User: The target is the phosphate ABC transporter substrate-binding protein from Oceanicoccus.

Target sequence: MKMNTAYLRRLSLTCISCLLFSAAHAEVSVVVHPNIDMSNISPAQASNIFLGKTKTLPNGKLVIPIDQERSSDVRNEFYKKLVNKNQNQLNAYWARQVFTGKSQPPNQVSNDDEVKLLVADNPSMIGYINSSAVDASVKVLLRIP

Starting minibinder: MSVDERGEEYLNEVEAELPPRLIRRFRAFREIFYRQLARIRGGDREYQFELTQTYVYNEFLAQ

Co-folded model of the target and the binder:
Amino acid sequence: MKMNTAYLRRLSLTCISCLLFSAAHAEVSVVVHPNIDMSNISPAQASNIFLGKTKTLPNGKLVIPIDQERSSDVRNEFYKKLVNKNQNQLNAYWARQVFTGKSQPPNQVSNDDEVKLLVADNPSMIGYINSSAVDASVKVLLRIP
Amino acid sequence: MSVDERGEEYLNEVEAELPPRLIRRFRAFREIFYRQLARIRGGDREYQFELTQTYVYNEFLAQ
Repeated sequence: MKMNTAYLRRLSLTCISCLLFSAAHAEVSVVVHPNIDMSNISPAQASNIFLGKTKTLPNGKLVIPIDQERSSDVRNEFYKKLVNKNQNQLNAYWARQVFTGKSQPPNQVSNDDEVKLLVADNPSMIGYINSSAVDASVKVLLRIP
Repeated sequence: MSVDERGEEYLNEVEAELPPRLIRRFRAFREIFYRQLARIRGGDREYQFELTQTYVYNEFLAQ
């Protein structure tokens, strides 16, 4: 009985494809209403907004950040990449802000789709989603690879 | 048990076990906690409790 070398090569290619799919879910996009008169913000500006340090976009308009729920993978990626905080570090940050009277954490929604719906309906809101979920309903101000 | 009742019970248990030198500071913290609860409308009570436990651990128990 001859061993089929084409079969062995196909198994190797399948494993490589699985690894490539895992990498495609890493990028996070900061999104707003499509009619906002801005093209981008810096990582520092996004950090200040989502950590409650500023209440306005650079154009002077009031902005309301929205979070995803605490179990969300995109939330963990967002804060780790943007401000180098894991879930525990983010909890410690917000605990201090709340109990020293400085600010409160943003309200949370369940997933990328809920972020898109809120942001598309509310020009003062800013959120974040997987870049793979971006569509024409929102405008991207920042991509975080 | 509701999240507000769990928070109160948790804080009572912590206060009962604190060394005397921390009791005054802990009671001042509890006043802030009650004010923050009173200001939350439609807030995530489970998240507030989670942050409370984090703060209490870091400021009173990890010492």

Advisor: All structures and binding effects here are model predictions, so experiments might show something different.

User: Is binding to the target preserved when the binder carries Y55D?

Advisor: No, predicted binding is reduced. Y55, on the binder's third helix, lies against the target's A95, R96 and F99. The variant cannot be placed reliably, but a short, charged aspartate probably covers that patch poorly.

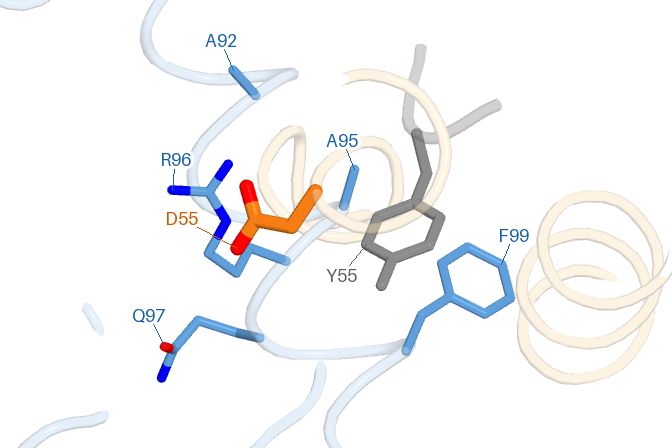
Y55D is overlaid on the earlier pose, with the old side chain gray, the new one orange, and target residues including A95, R96 and F99 blue. Only one of the repeated predictions is pictured each time, with dashes for its possible hydrogen bonds; the text goes by what most predictions agree on, which may be fewer bonds.

User: Does Y47W do anything to binding at all?

Advisor: Yes, it is predicted to weaken it. Y47, also on helix 3, rests against the target's R70, P105 and Q108. No dependable pose emerges with tryptophan, whose larger ring may not fit there.

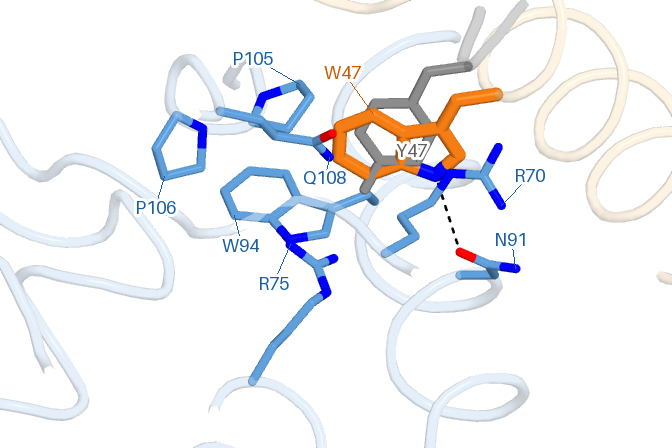
Y47W is shown with target residues R70, P105 and Q108.

User: Suppose L51H is introduced. What happens to binding?

Advisor: It is expected to weaken greatly. L51, in the middle of helix 3, nestles against the target's N91, W94 and A95. Histidine's placement is uncertain, but its polar ring probably suits this largely nonpolar spot badly.

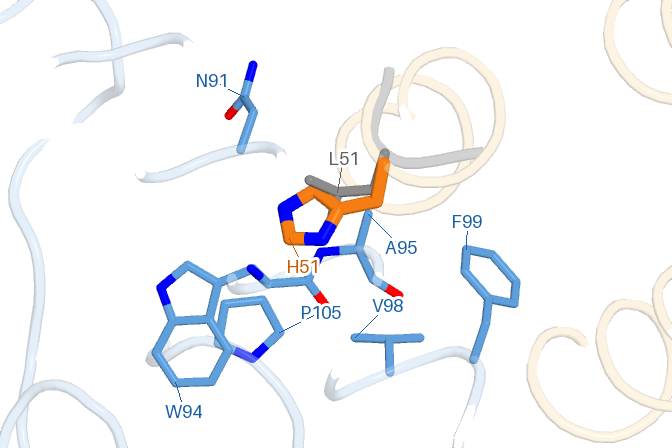
L51H is overlaid on the earlier pose near target residues N91, W94 and A95.

User: Is binding preserved in the T52G variant?

Advisor: Preserved and greatly improved, the predictions say, making this the running best. Threonine on helix 3 presses against the target's F99, which glycine only grazes. Binder Y47 gains a hydrogen bond to target N91, while binder D44 loses its salt bridge to target R70. Removing the branched side chain may let the helix settle better around F99.

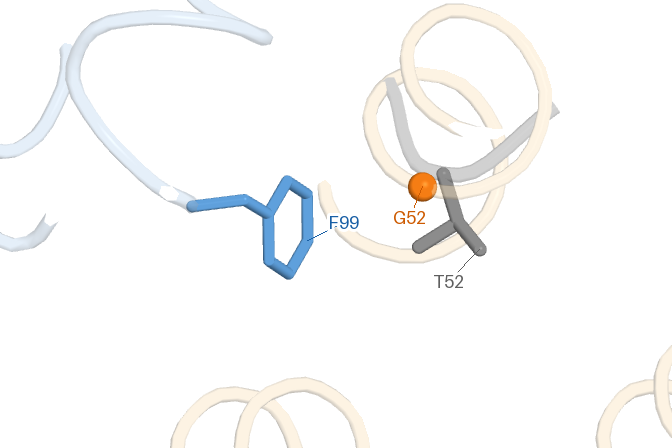
T52G is shown beside the target's F99.

User: With T52G carried forward, does Y47F do anything to binding?

Advisor: Yes, it sharply weakens predicted binding. Y47 touches the target's R70 and P105 and hydrogen-bonds to its N91. Phenylalanine lacks only the hydroxyl, which suggests that group matters, though the variant gives no trustworthy pose.

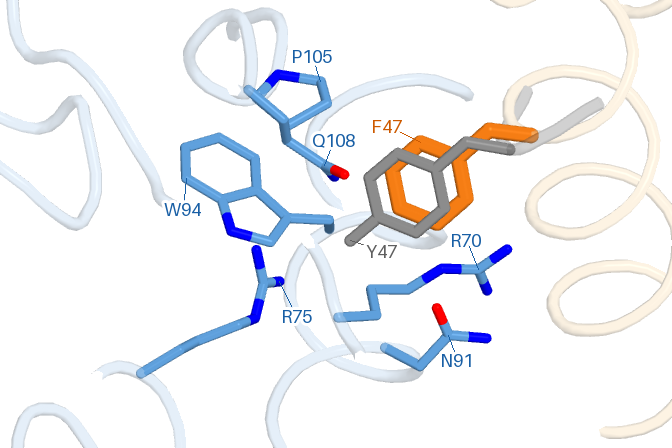
Y47F is shown with target residues R70, N91 and P105.

User: What happens if F29I is introduced?

Advisor: Binding is expected to fall steeply. F29, on the binder's second helix, leans on the target's F99. Isoleucine's contacts are unresolved, but being hydrophobic seems insufficient to replace the ring.

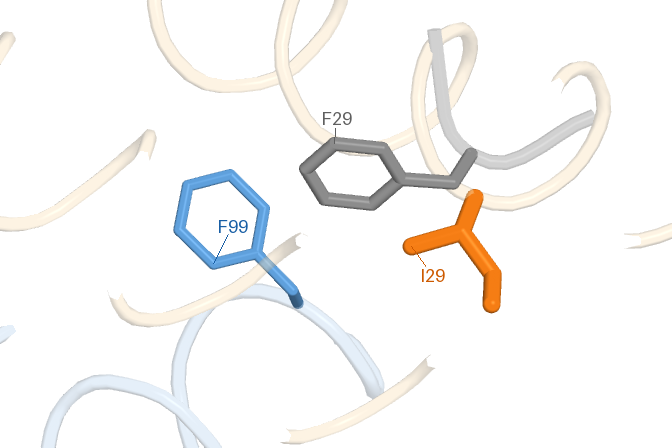
F29I is overlaid on the earlier pose beside the target's F99.

User: Is binding preserved with Q48L?

Advisor: Yes, essentially preserved in the predictions. Q48 on helix 3 only brushes the target's V98, F99 and Q104. Leucine makes fuller contact with F99, but binder Q36 loses its own contact there, so the changes may cancel. The running best keeps Q48.

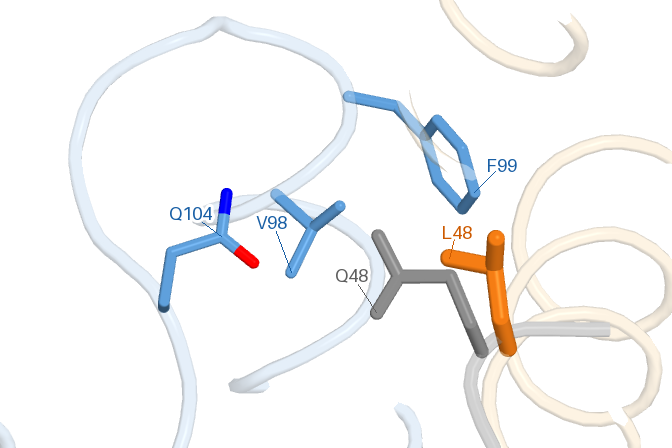
Q48L is shown with target residues V98, F99 and Q104.

User: Does L51I affect binding at all?

Advisor: Yes, modelled binding is much weaker, with no reliable pose. Isoleucine matches leucine's size but branches nearer the backbone, which may spoil the fit against the target's N91, W94 and A95.

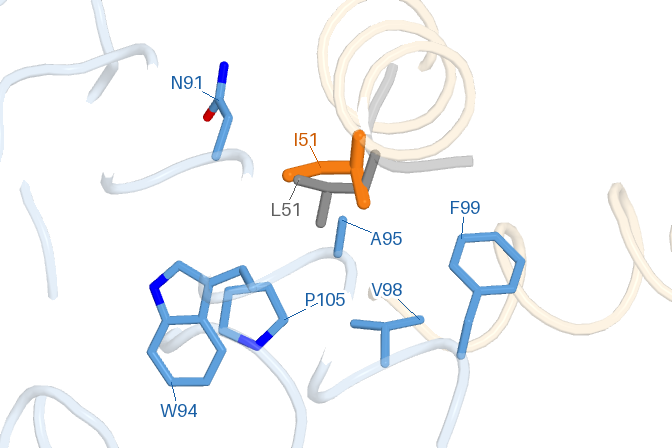
L51I is shown with target residues N91, W94 and A95.

User: Suppose G52A goes in. What happens to binding?

Advisor: Little change is predicted, so glycine stays. Alanine contacts the target's F99 more fully, and binder Q48 gains a hydrogen bond to target Q104. However, binder Q36 stops resting on target V98 and F99, and binder Y47 loses its bond to target N91. Position 52 apparently has room for a methyl group, though less for threonine.

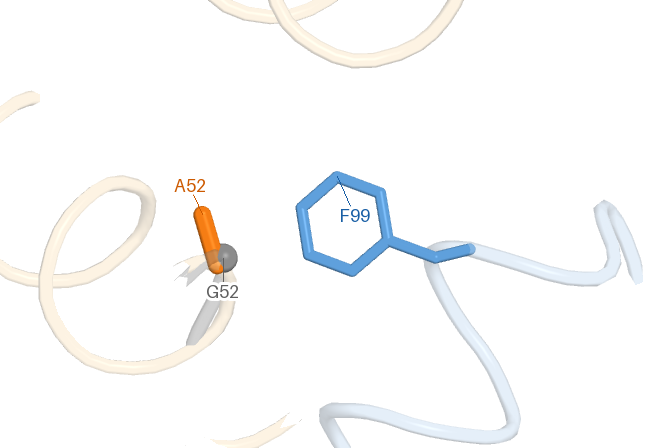
G52A is shown beside the target's F99.

User: Is binding preserved in the Y55F variant?

Advisor: No, it is predicted to drop. Phenylalanine keeps tyrosine's contacts with the target's A95, R96 and F99. Binder Y47 switches its hydrogen bond from target N91 to R75, and binder Q48 gains one to target Q104. These contacts don't clearly explain the cost of losing the hydroxyl.

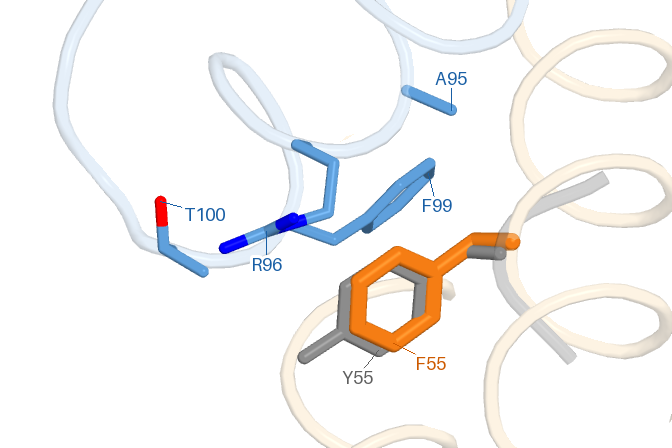
Y55F is shown with target residues A95, R96, F99 and T100.

User: Does L51V do anything to binding?

Advisor: Yes, it weakens computed binding severely. The bound arrangement is uncertain, but valine is shorter than leucine and probably cannot fill the space beside the target's W94 and A95.

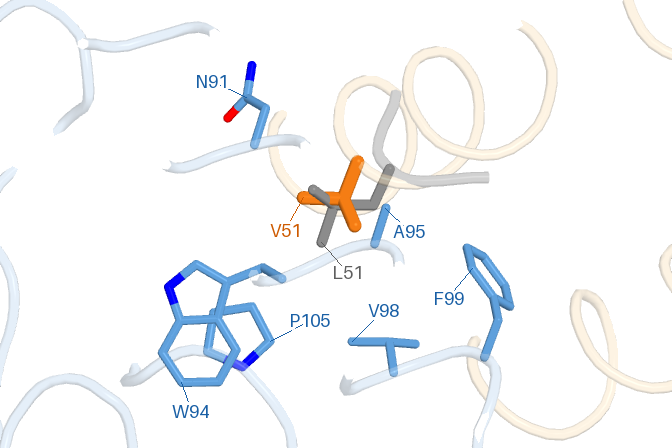
L51V is shown with target residues N91, W94 and A95.

User: What happens if the binder takes the E59V swap?

Advisor: Binding is expected to weaken greatly. E59 on helix 3 forms a salt bridge with the target's R96, whereas valine makes no lasting target contact. Binder Y47 also loses its bond to target N91. The missing charge pair is the likelier cause, since G52A loses that same bond with little effect.

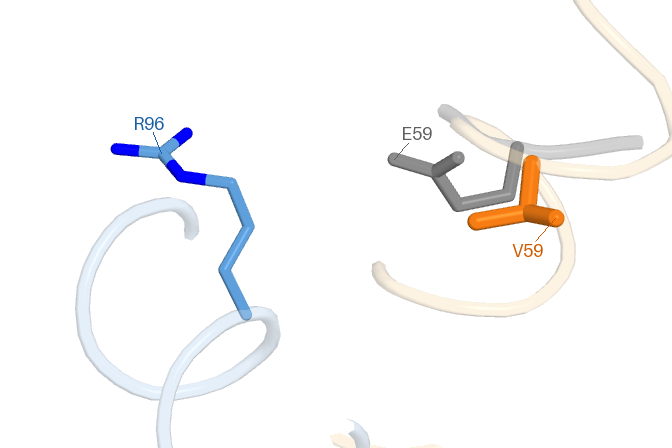
E59V is shown beside the target's R96.

User: Is binding preserved with Q36M?

Advisor: No, predicted binding is far lower. Q36 on helix 2 lies against the target's V98 and F99 and hydrogen-bonds to its Q104. Methionine keeps only the F99 contact, and binder Y47's bond to target N91 goes too. The site seems to need an amide as well as reach.

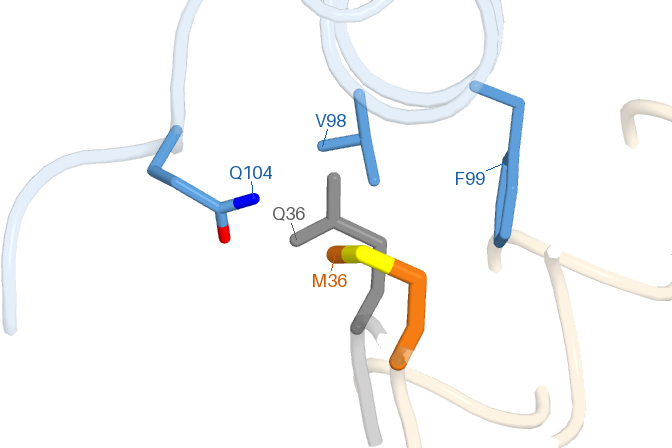
Q36M is shown with target residues V98, F99 and Q104.

User: Does L51M change binding at all?

Advisor: Yes, a large loss is predicted, and no clear pose emerges. Methionine is hydrophobic, but its flexible, unbranched chain may not reproduce leucine's fit against the target's W94 and A95.

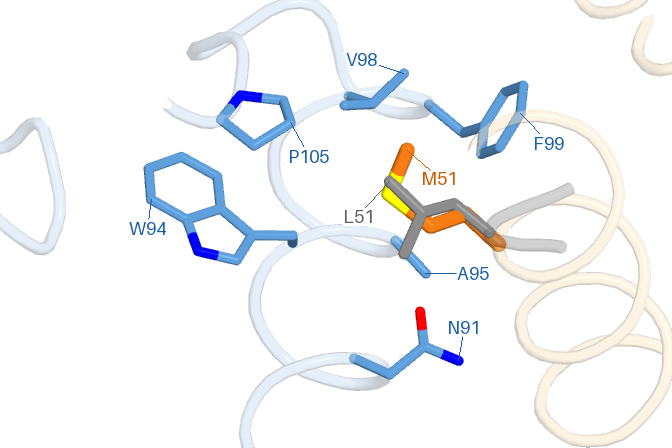
L51M is shown with target residues N91, W94 and A95.

User: Suppose F29N is introduced. What happens?

Advisor: Binding is expected to weaken sharply. Asparagine cannot be placed with confidence, but it is small and polar. Like isoleucine, it removes the ring that meets the target's F99, suggesting that aromatic contact matters.

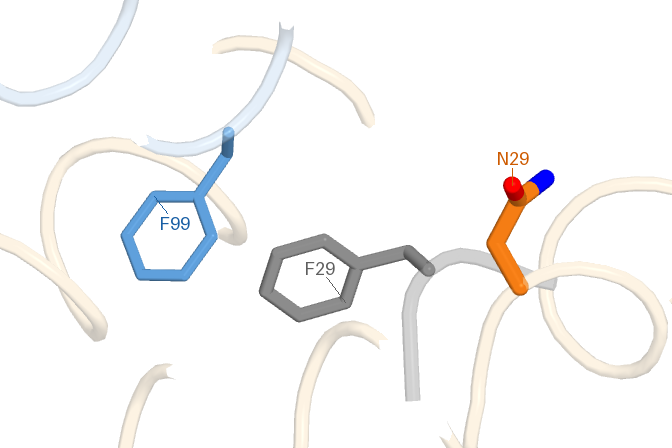
F29N is overlaid on the earlier pose beside the target's F99.

User: Is binding preserved in the Q36H variant?

Advisor: No, modelled binding is reduced. Histidine still touches the target's V98 and F99 but loses the hydrogen bond to its Q104. Binder I32's contact with F99 and binder Y47's bond to target N91 also disappear. Retaining V98 may be why histidine costs less than methionine.

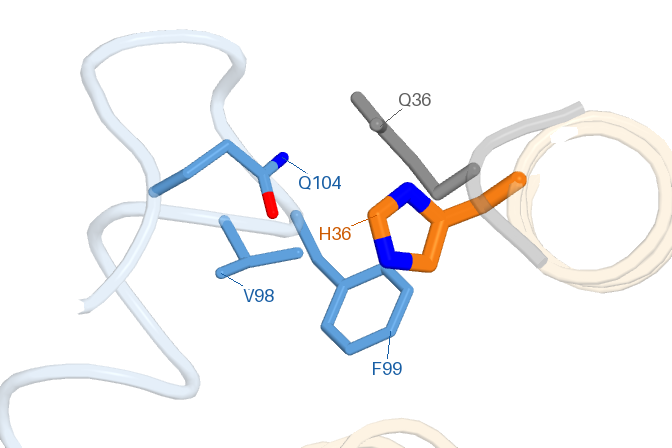
Q36H is shown with target residues V98, F99 and Q104.

User: Does L51A do anything to binding?

Advisor: Yes, it greatly weakens predicted binding. There is no dependable pose, but a lone methyl group would probably leave a gap where leucine meets the target's N91, W94 and A95.

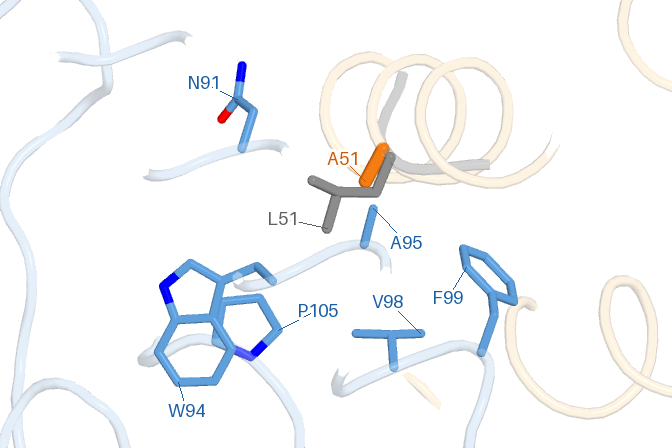
L51A is overlaid on the earlier pose near target residues N91, W94 and A95.

User: What happens to binding if I40K is introduced?

Advisor: It is expected to improve, and I40K joins T52G in the running best. I40, in the loop between helices 2 and 3, hardly reaches the target's Q104. Lysine lies along Q104 and hydrogen-bonds to the target's N107 and the backbone of its P105. Binder R39 also gains contact with Q104, binder Q48 bonds to it, and binder Y47 bonds to target R75. A long chain with a hydrogen-donating tip seems to suit this polar target loop.

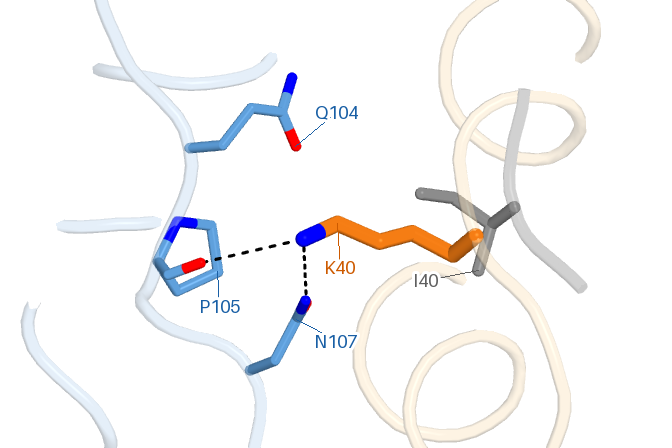
I40K is shown with target residues Q104, P105 and N107.

User: Is binding preserved when Y55Q is added to that design?

Advisor: No, it is predicted to fall steeply. Glutamine keeps tyrosine's contacts with the target's A95 and F99, but not with its R96. Binder E59 loses its salt bridge to R96, and binder F33 leaves F99. The tyrosine ring may help hold these neighboring contacts in place.

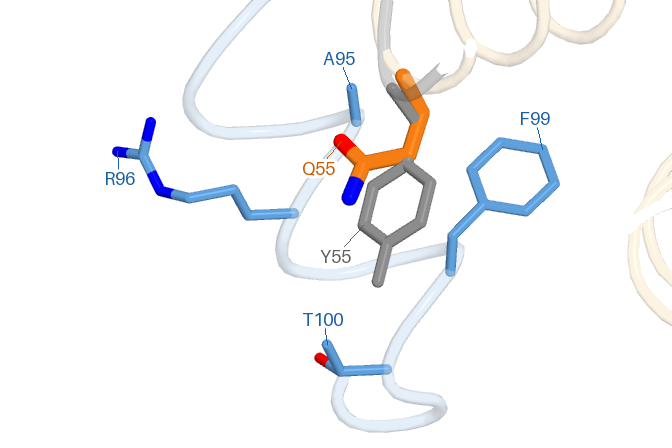
Y55Q is shown with target residues A95, R96, F99 and T100.

User: Which design comes out best overall?

Advisor: The one carrying T52G and I40K, which has a confidently modelled interface and is predicted to bind far better than the start.

Its sequence: MSVDERGEEYLNEVEAELPPRLIRRFRAFREIFYRQLARKRGGDREYQFELGQTYVYNEFLAQ

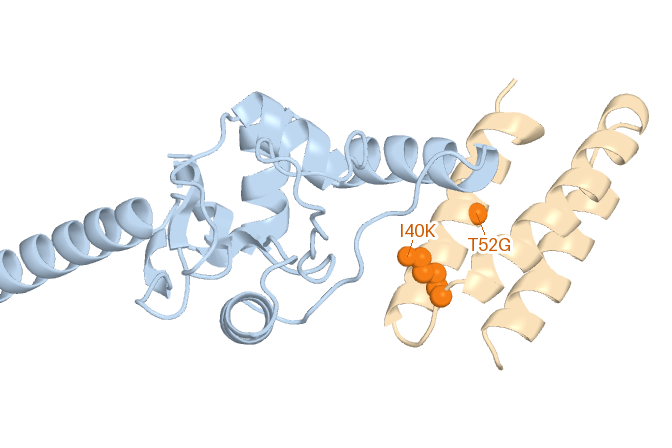
The whole final complex shows the target in pale blue and the binder in pale orange, with side chains that differ from the start as orange spheres.

User: What does this target want from a binder?

Advisor: The predictions favor a closely fitted hydrophobic center. The binder's F29, I32, F33 and Y55 gather around the target's F99, with a small glycine or alanine at binder position 52. Binder position 51 favors leucine against the target's W94 and A95, well ahead of even isoleucine or methionine.

Around that center, they favor specific polar partners on the binder: glutamine at 36 for target Q104, lysine at 40 for target P105 and N107, tyrosine at 47 for target R75 and N91, and glutamate at 59 for target R96.

In the binder, the predictions argue against threonine at 52, reshaping L51, removing the ring at 29, replacing the tyrosine at 47 or 55, and giving up the amide at 36 or the negative charge at 59.